Scientist: How does a small protein grip a surface where aromatic rings and small alanines lie among charged side chains? It has to cover the greasy parts without stranding a charge away from water. Our target is a putative addiction module antidote protein from unclassified Betaproteobacteria.

The target sequence is: MKRERKAVPAAVPHEDWLLEQLTDAEFAAEYLNAALVEGDQAAFMLALRDVARARGGMTAVARRTGMNRVALTRALSESGNPELRSLTKILDASGVRLQFVAQCARRGGGRAAKTSARRGA

The starting design, a 68-residue minibinder, is: QSFEDVYKELGVTEEEVREAFKENGMPEEEIDSFEDNEENRKLMKEMYRRIKILGVKPFFRKIIKKLR

The two are predicted to dock like this:
């Protein structure tokens, strides 16, 4: 008859805090960027789901993108691979836009003979 | 399916995952209390991935300090 109460497993330690932070568009954008740097597609899809949940919820995002809610959930699943068009709509609905950074063309930069020769004005 | 599959998928050791969780405020006995089931394996993957994402950029440290 001994009733021993074990500690209930904690919820994800940062989820509530994280979702609150993700209501800020700058934080959300940097979170998504960090997920891409991490390099794991599943991590990026997780980050995308987190942002969508924090910035209106799945119902609101579905409405803004014109996607069926089931289709949105599937597109944002761990194994999801949304088309670029769908990804862009989901990001726009979440207040975030894609931006590209050059991969440095290190070796290609170098020896163009014309770089210092401007034609006379 | 087991927690070992989670560690393999993440490309890390159990010790690395435990350390990440401890650094983020989870006591070791709580980590030990997770039953090995599908829900907890998913939760563990998600917790670890979020921790790693938040560790990538100094920007997050600035935002966290600003909110304190």
């Amino acid at each position: 008859m001994k009733r021993e109460r074990k500690a209930v497993p904690a919820a994800v330690p940062h989820e509530d805090w994280l979702l609150e932070q993700l209501t800020d568009a700058e934080f959300a954008a940097e979170y998504l960027n960090a997920a891409l740097v991490e390099g794991d597609q599943a991590a990026f899809m997780l980050a995308l789901r987190d942002v969508a949940r924090a910035r209106g919820g799945m119902t609101a995002v579905a409405r803004r993108t014109g996607m069926n809610r089931v289709a949105l959930t599937r597109a944002l699943s761990e194994s999801g691979n949304p088309e670029l068009r769908s990804l862009t709509k989901i990001l726009d609905a979440s207040g975030v836009r894609l931006q590209f950074v050059a991969q440095c063309a290190r070796r290609g930069g170098g020896r163009a003979a014309k770089t210092s020769a401007r034609r006379g004005a | 399916q087991s927690f070992e599959d989670v560690y393999k998928e993440l490309g890390v050791t159990e010790e690395e995952v435990r350390e990440a969780f401890k650094e983020n405020g989870m006591p070791e006995e709580e980590i030990d209390s997770f039953e090995d089931n599908e829900e907890n394996r998913k939760l563990m993957k998600e917790m670890y991935r979020r921790i790693k994402i938040l560790g990538v950029k100094p920007f997050f440290r600035k935002i966290i300090k600003k909110l304190r």

Colleague: The structures and outcomes we discuss are all computed, and none is measured. The binder starts out engaging mainly through its fourth helix, with charged residues toward one end and a largely hydrophobic stretch that lies over the target's Phe27, Tyr31 and Ala34.

Scientist: Suppose the first trial introduces I53F. What happens to binding?

Colleague: It is predicted to weaken greatly. The binder's Ile53 nestles among the target's Tyr31, Ala34, Ala35 and Ala43, and with phenylalanine no reliable bound arrangement emerges. A rigid ring may be too bulky for that hollow.

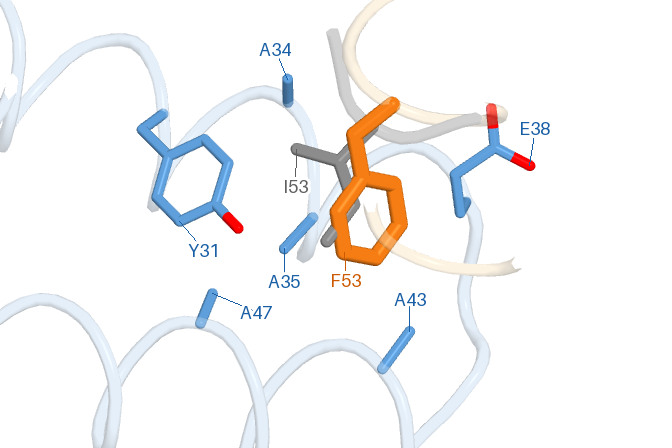
The I53F mutation beside target Tyr31, Ala34, Ala35 and Ala43, with the old side chain gray, the new one orange and target residues blue. Each close-up shows one of several predicted models, with close polar atoms joined by dashes; the text follows the consensus of the predictions, so the two can differ.

Scientist: Compared with the starting design, does K57L/F59Y improve binding?

Colleague: Yes, predicted binding improves, and this pair is carried forward. Binder Lys57 forms a salt bridge with target Glu30; leucine gives that up and lies against target Phe27, Glu30 and Ala34. Tyr59 loses the phenylalanine's hold on target Phe27 and Glu30. The binder shifts, its Phe60 leaving target Phe27, Glu30 and Tyr31 for Trp17. Hydrophobic packing at 57 may be worth more than the charge pair, but neither mutation is tested alone.

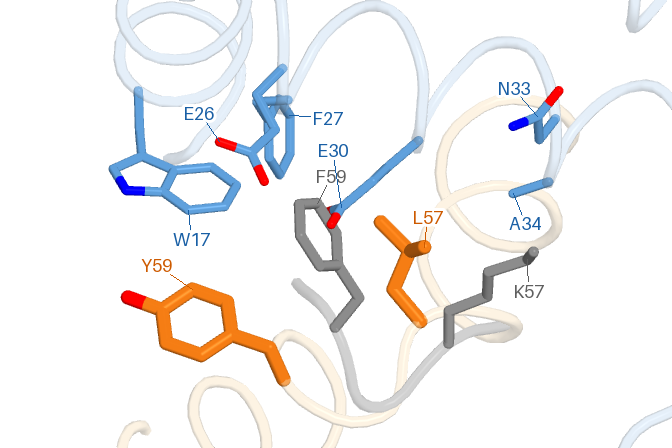
K57L/F59Y with target Trp17, Phe27, Glu30 and Ala34.

Scientist: Is I53M/L57Q a poorer binder than the best design so far?

Colleague: Yes, it is predicted to be poorer. Binder Met53 keeps target Tyr31, Ala34 and Ala35 and trades Ala43 for Leu46 and Ala47, but Gln57 holds none of the leucine's contacts. As the binder moves, its Val56 leaves target Ala34 and its Phe60 leaves target Trp17. Losing hydrophobic cover at 57 is a plausible cause, though methionine may contribute.

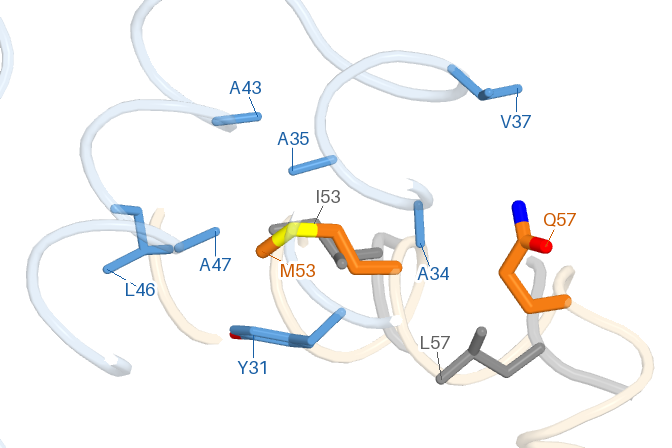
I53M/L57Q with target Tyr31, Ala34, Ala35, Leu46 and Ala47.

Scientist: What would K45M/L57W do?

Colleague: Binding would probably fall sharply. Binder Lys45 pairs with target Glu78, which methionine only grazes. The binder repositions, and its Trp57 finds no stable partner. Both a salt bridge and the leucine's packing are gone, and either could matter.

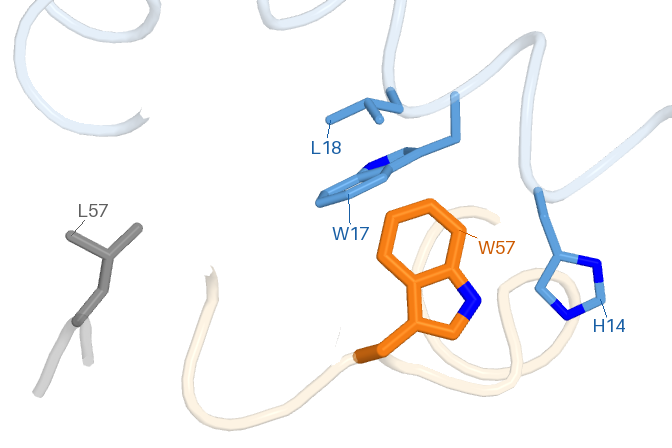
L57W near target His14, Trp17 and Leu18, with the old binder superimposed on the new pose.

Scientist: Does L54D/F60L bind better than the best design so far?

Colleague: No, predicted binding declines steeply. Binder Leu54 rests on target Tyr31, whereas aspartate makes no lasting contact. In the shifted complex, binder Leu60 just brushes target Glu30, where phenylalanine lay against Trp17. A carboxylate is costly to take out of water beside an aromatic surface, which may explain part of the loss.

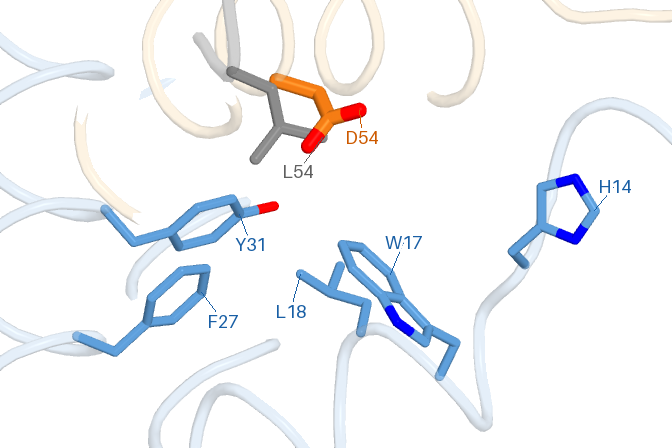
L54D with target Trp17, Leu18, Phe27 and Tyr31.

Scientist: Is the I53L/Y59E variant a poorer binder?

Colleague: No, it is computed to be equivalent, so it is not kept. Binder Leu53 retains only target Tyr31 and Ala35, and binder Val56 and Leu57 lose target Ala34. Meanwhile binder Glu59 reaches target Trp17 and Phe27, though close to the like charge of Glu30. Binder Asn24 gains a hydrogen bond to target His14, and binder Phe34 meets target Pro9. The gains and losses may cancel.

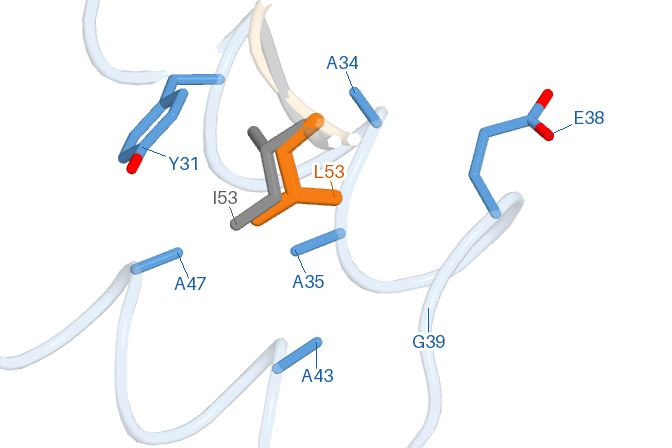
I53L with target Tyr31, Ala34, Ala35 and Ala43, the old binder overlaid on the new pose.

Scientist: Suppose N37L goes into the binder. What follows?

Colleague: Binding would probably weaken. Asn37 sits in a binder loop with no regular target contact, and leucine merely skims target Ala7. The contacts don't explain this decline.

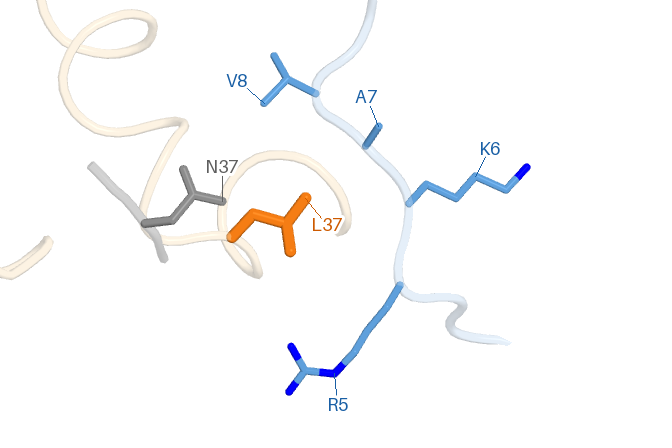
N37L near target Arg5, Lys6, Ala7 and Val8, with the old binder overlaid on the new pose.

Scientist: Does V56I improve on the best design so far?

Colleague: No, predicted binding is on a par. Binder Val56 touches target Ala34 and Glu38, and isoleucine adds Val37. There seems to be room for the extra carbon but little reward, so valine stays.

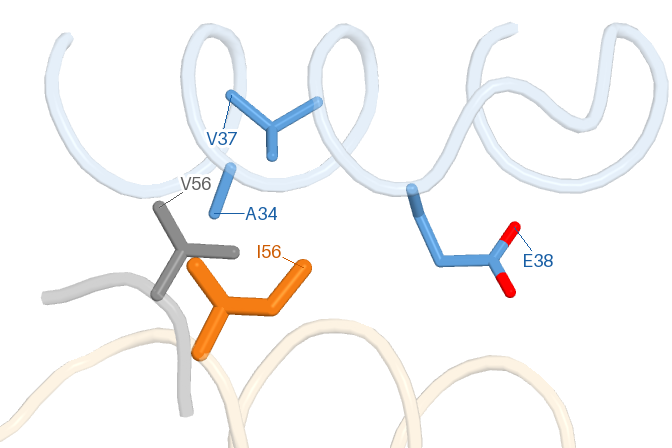
V56I with target Ala34, Val37 and Glu38.

Scientist: Does the binder become poorer with E30M?

Colleague: No, it is expected to be equivalent. The binder's own Glu30, in its third helix, forms a salt bridge with target Arg5. Methionine lies against target Pro9 and Ala11 instead, and a shift gives binder Asn24 a backbone hydrogen bond to target His14. This looks like an even exchange, and it is not carried forward.

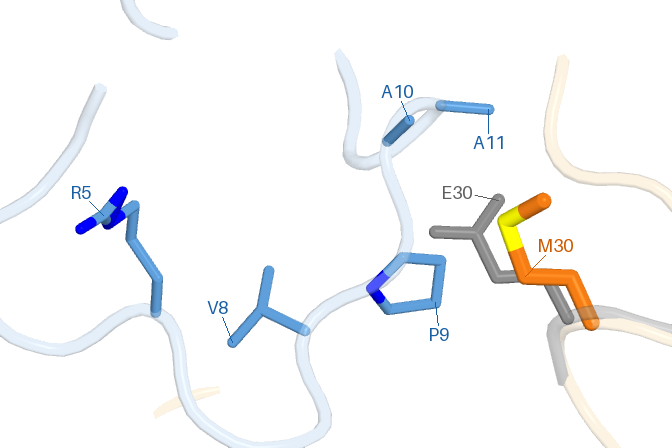
E30M with target Arg5, Pro9 and Ala11.

Scientist: What would happen with I53V/L54D?

Colleague: Binding would likely weaken greatly, with no dependable complex predicted. Both original binder residues touch target Tyr31. Valine may underfill the hollow while aspartate brings charge beside the ring. L54D appears in both this and an earlier large loss, which makes it suspect, but each time it has company.

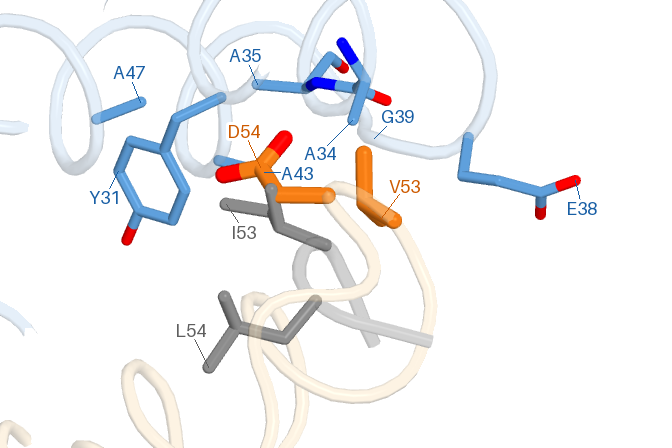
I53V/L54D placed on the earlier design's pose, with target Tyr31, Ala34, Ala35 and Ala43.

Scientist: Against the best design so far, is binding improved by M47L/R50V?

Colleague: No, the prediction is far worse, and the binder has no trustworthy placement. Its Met47 normally touches target Val12. Its Arg50 lies along target Leu18 and Leu46 and forms a salt bridge with Asp50, despite the target's Arg53 nearby. Valine has neither that reach nor that charge, though this pair can't separate the two mutations.

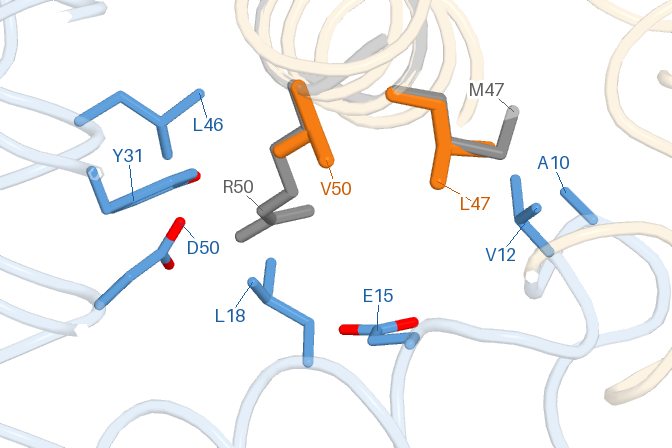
M47L/R50V placed on the earlier design's pose, with target Val12, Leu18, Leu46 and Asp50.

Scientist: Is the P58F variant a poorer binder?

Colleague: No, it is predicted to be better, and it joins K57L/F59Y in the best design so far. Binder Pro58 has no consistent target contact, while phenylalanine sits against target Trp17. The binder resettles: its Leu54 also reaches Trp17, its Leu57 trades target Ala34 for Tyr31, and its Phe60 moves from Trp17 to target Val37. The gain plausibly comes from covering the aromatic patch more fully. Removing proline also restores a backbone NH, which may help the helix.

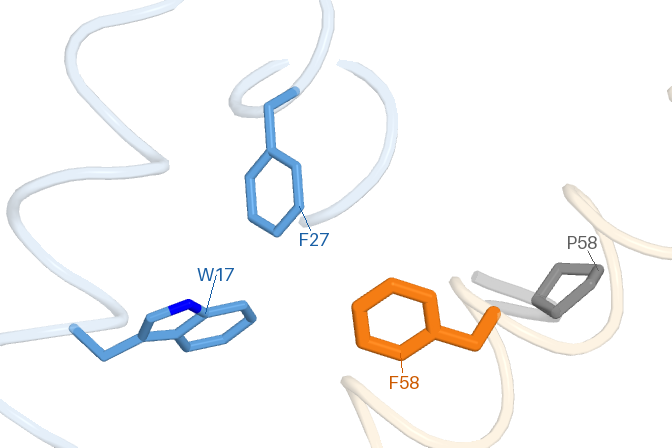
P58F with target Trp17 and Phe27.

Scientist: Suppose we add N40S to that design.

Colleague: Probably little change in binding. The pose moves, but neither asparagine nor serine at this position in the binder's fourth helix keeps hold of the target. Asparagine remains.

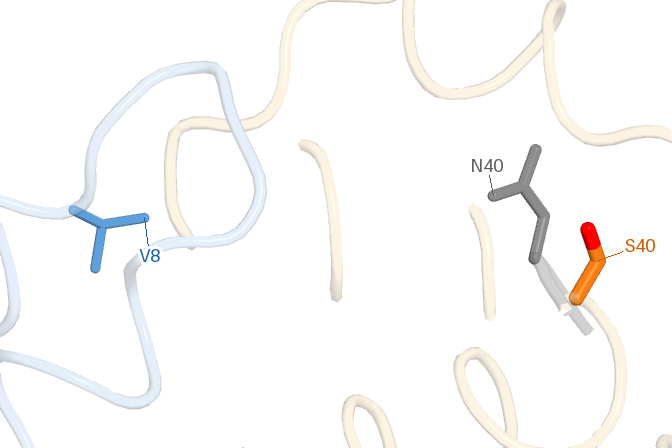
N40S near target Val8.

Scientist: Does R50A give better binding than the best design so far?

Colleague: No, predicted binding drops sharply, and no convincing complex forms. This isolates the binder's Arg50. Alanine can supply neither the long stem that covers target Leu18 and Leu46 nor the positive tip that meets target Asp50. That fits the earlier result with valine, although it doesn't tell us which role matters more.

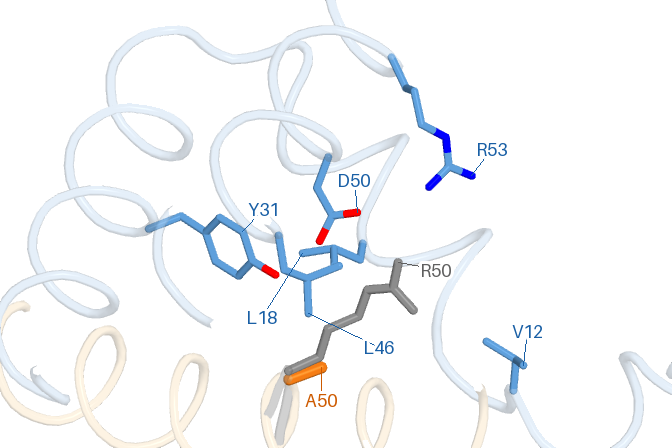
R50A placed on the earlier design's pose, with target Leu18, Leu46, Asp50 and Arg53.

Scientist: Is I53L/L54N poorer?

Colleague: Yes, far poorer in the prediction, with the binder's position left uncertain. Its Ile53 fills the alanine-lined hollow, and its Leu54 now spans target Trp17 and Tyr31. Leucine at 53 is tolerated in an earlier pairing, so I suspect the asparagine, though the background differs. If so, even an uncharged polar group is unwelcome at 54.

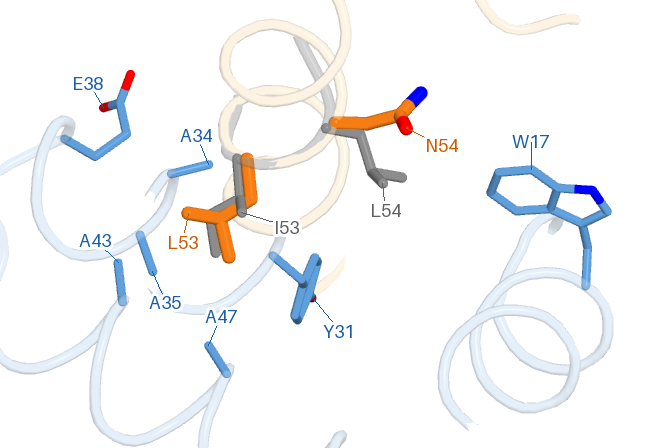
I53L/L54N placed on the earlier design's pose, with target Trp17, Tyr31, Ala34 and Ala35.

Scientist: What would L57R/K66E do to binding?

Colleague: It would likely weaken a great deal. Binder Arg57 still touches target Phe27 and gains a salt bridge with target Glu30, but loses the leucine's contact with Tyr31. The pose shifts, separating binder Phe58 from target Trp17 and binder Arg61 from target Phe27. Binder position 66 has no steady partner with either residue. The new charge pair seems not to repay the lost packing, though an indirect effect of K66E remains possible.

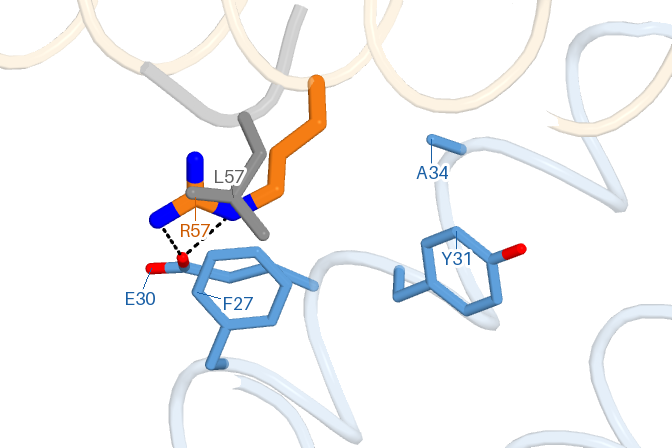
L57R with target Phe27, Glu30, Tyr31 and Ala34.

Scientist: Compared with the best design so far, does E30Q/I53Y bind better?

Colleague: No, it is predicted to bind much worse. Binder position 30 is now out of regular contact, whether glutamate or glutamine. Binder Tyr53 loses target Ala34 but gains Leu46, Ala47 and a hydrogen bond to the backbone of Ala43, and binder Arg49 also reaches target Leu46. Those added contacts don't explain a loss. Given I53F, I infer that a ring fits poorly here, however much it touches.

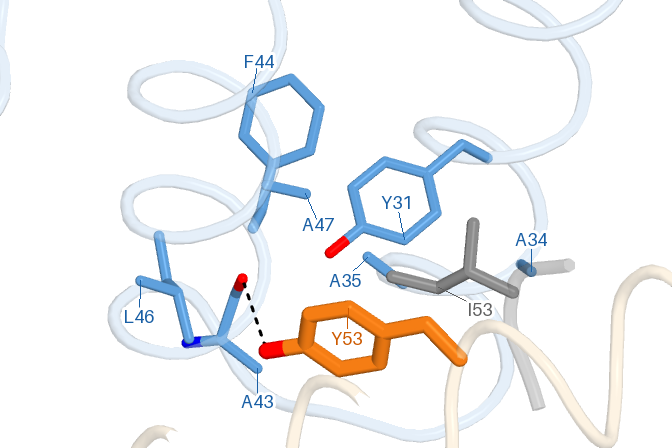
I53Y with target Tyr31, Ala35, Ala43, Leu46 and Ala47.

Scientist: Is the L43I variant a poorer binder?

Colleague: No, the two are modelled as equivalent, and leucine stays. Binder Leu43 rests on target Val12, while isoleucine, after a shift, only grazes target Val8. That contact with the target's loop appears dispensable.

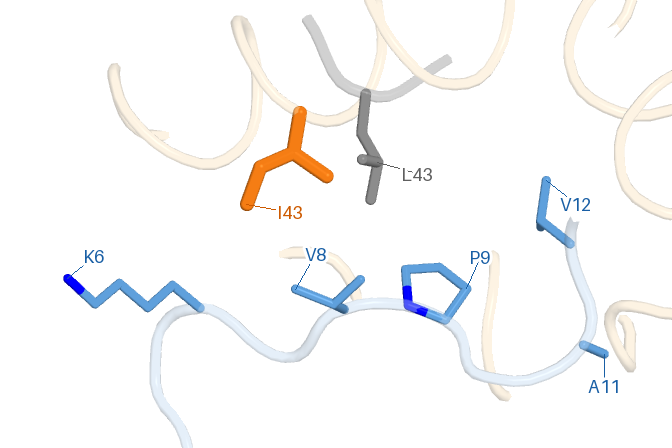
L43I with target Val8, Pro9, Ala11 and Val12.

Scientist: And suppose N24V is introduced?

Colleague: Binding would probably change little. Asn24, in the binder's second helix, has no persistent partner in this design. Valine lightly touches target Pro9, Ala10 and Pro13, while the binder moves and its Met47 loses target Val12. Such glancing contacts seem to bring no net benefit, and the mutation is not kept.

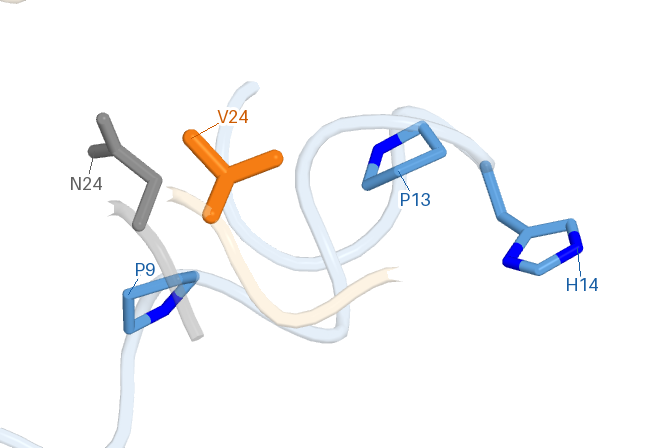
N24V with target Pro9, Pro13 and His14.

Scientist: Which design comes out best overall?

Colleague: The one carrying K57L/P58F/F59Y. It is predicted to bind far better than the starting design, and its interface is modelled with confidence.

Its sequence is: QSFEDVYKELGVTEEEVREAFKENGMPEEEIDSFEDNEENRKLMKEMYRRIKILGVLFYFRKIIKKLR

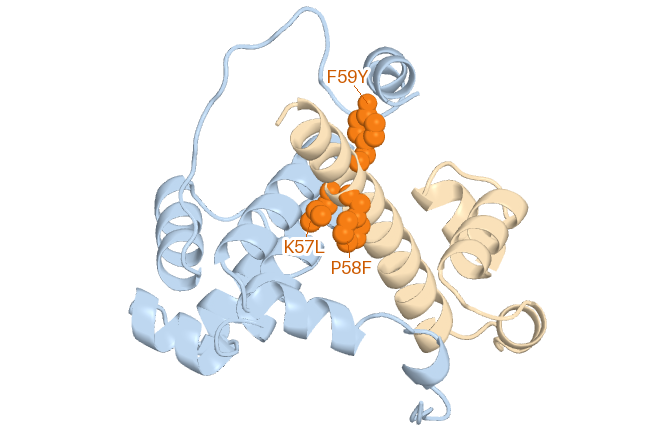
The whole final complex, with the target pale blue, the binder pale orange and the side chains that differ from the start as orange spheres.

Scientist: So what does this target want from a binder?

Colleague: The predictions favor a helix with a hydrophobic stretch beside a charged one. Binder position 53 suits a medium aliphatic side chain such as isoleucine, set among target Tyr31, Ala34, Ala35 and Ala43. Leucines at binder 54 and 57 and phenylalanine at 58 together cover target Trp17, Phe27 and Tyr31. Binder 56 accepts valine or isoleucine, and it lies against target Val37, as does binder Phe60.

In the charged stretch, the predictions favor keeping binder Arg50, which combines packing with a salt bridge to target Asp50. The final model also pairs binder Lys45 with target Glu78, binder Glu46 with target Arg49, binder Arg49 with target Asp40 and Glu78, and binder Arg61 with target Glu30, though none of these is tested alone.

They disfavor aromatic rings at binder 53 and short side chains at 50. Polar residues at 54, and polar residues or tryptophan at 57, also look unfavorable, although that evidence comes from paired mutations. Adding light contacts with the target's N-terminal stretch brings no predicted gain.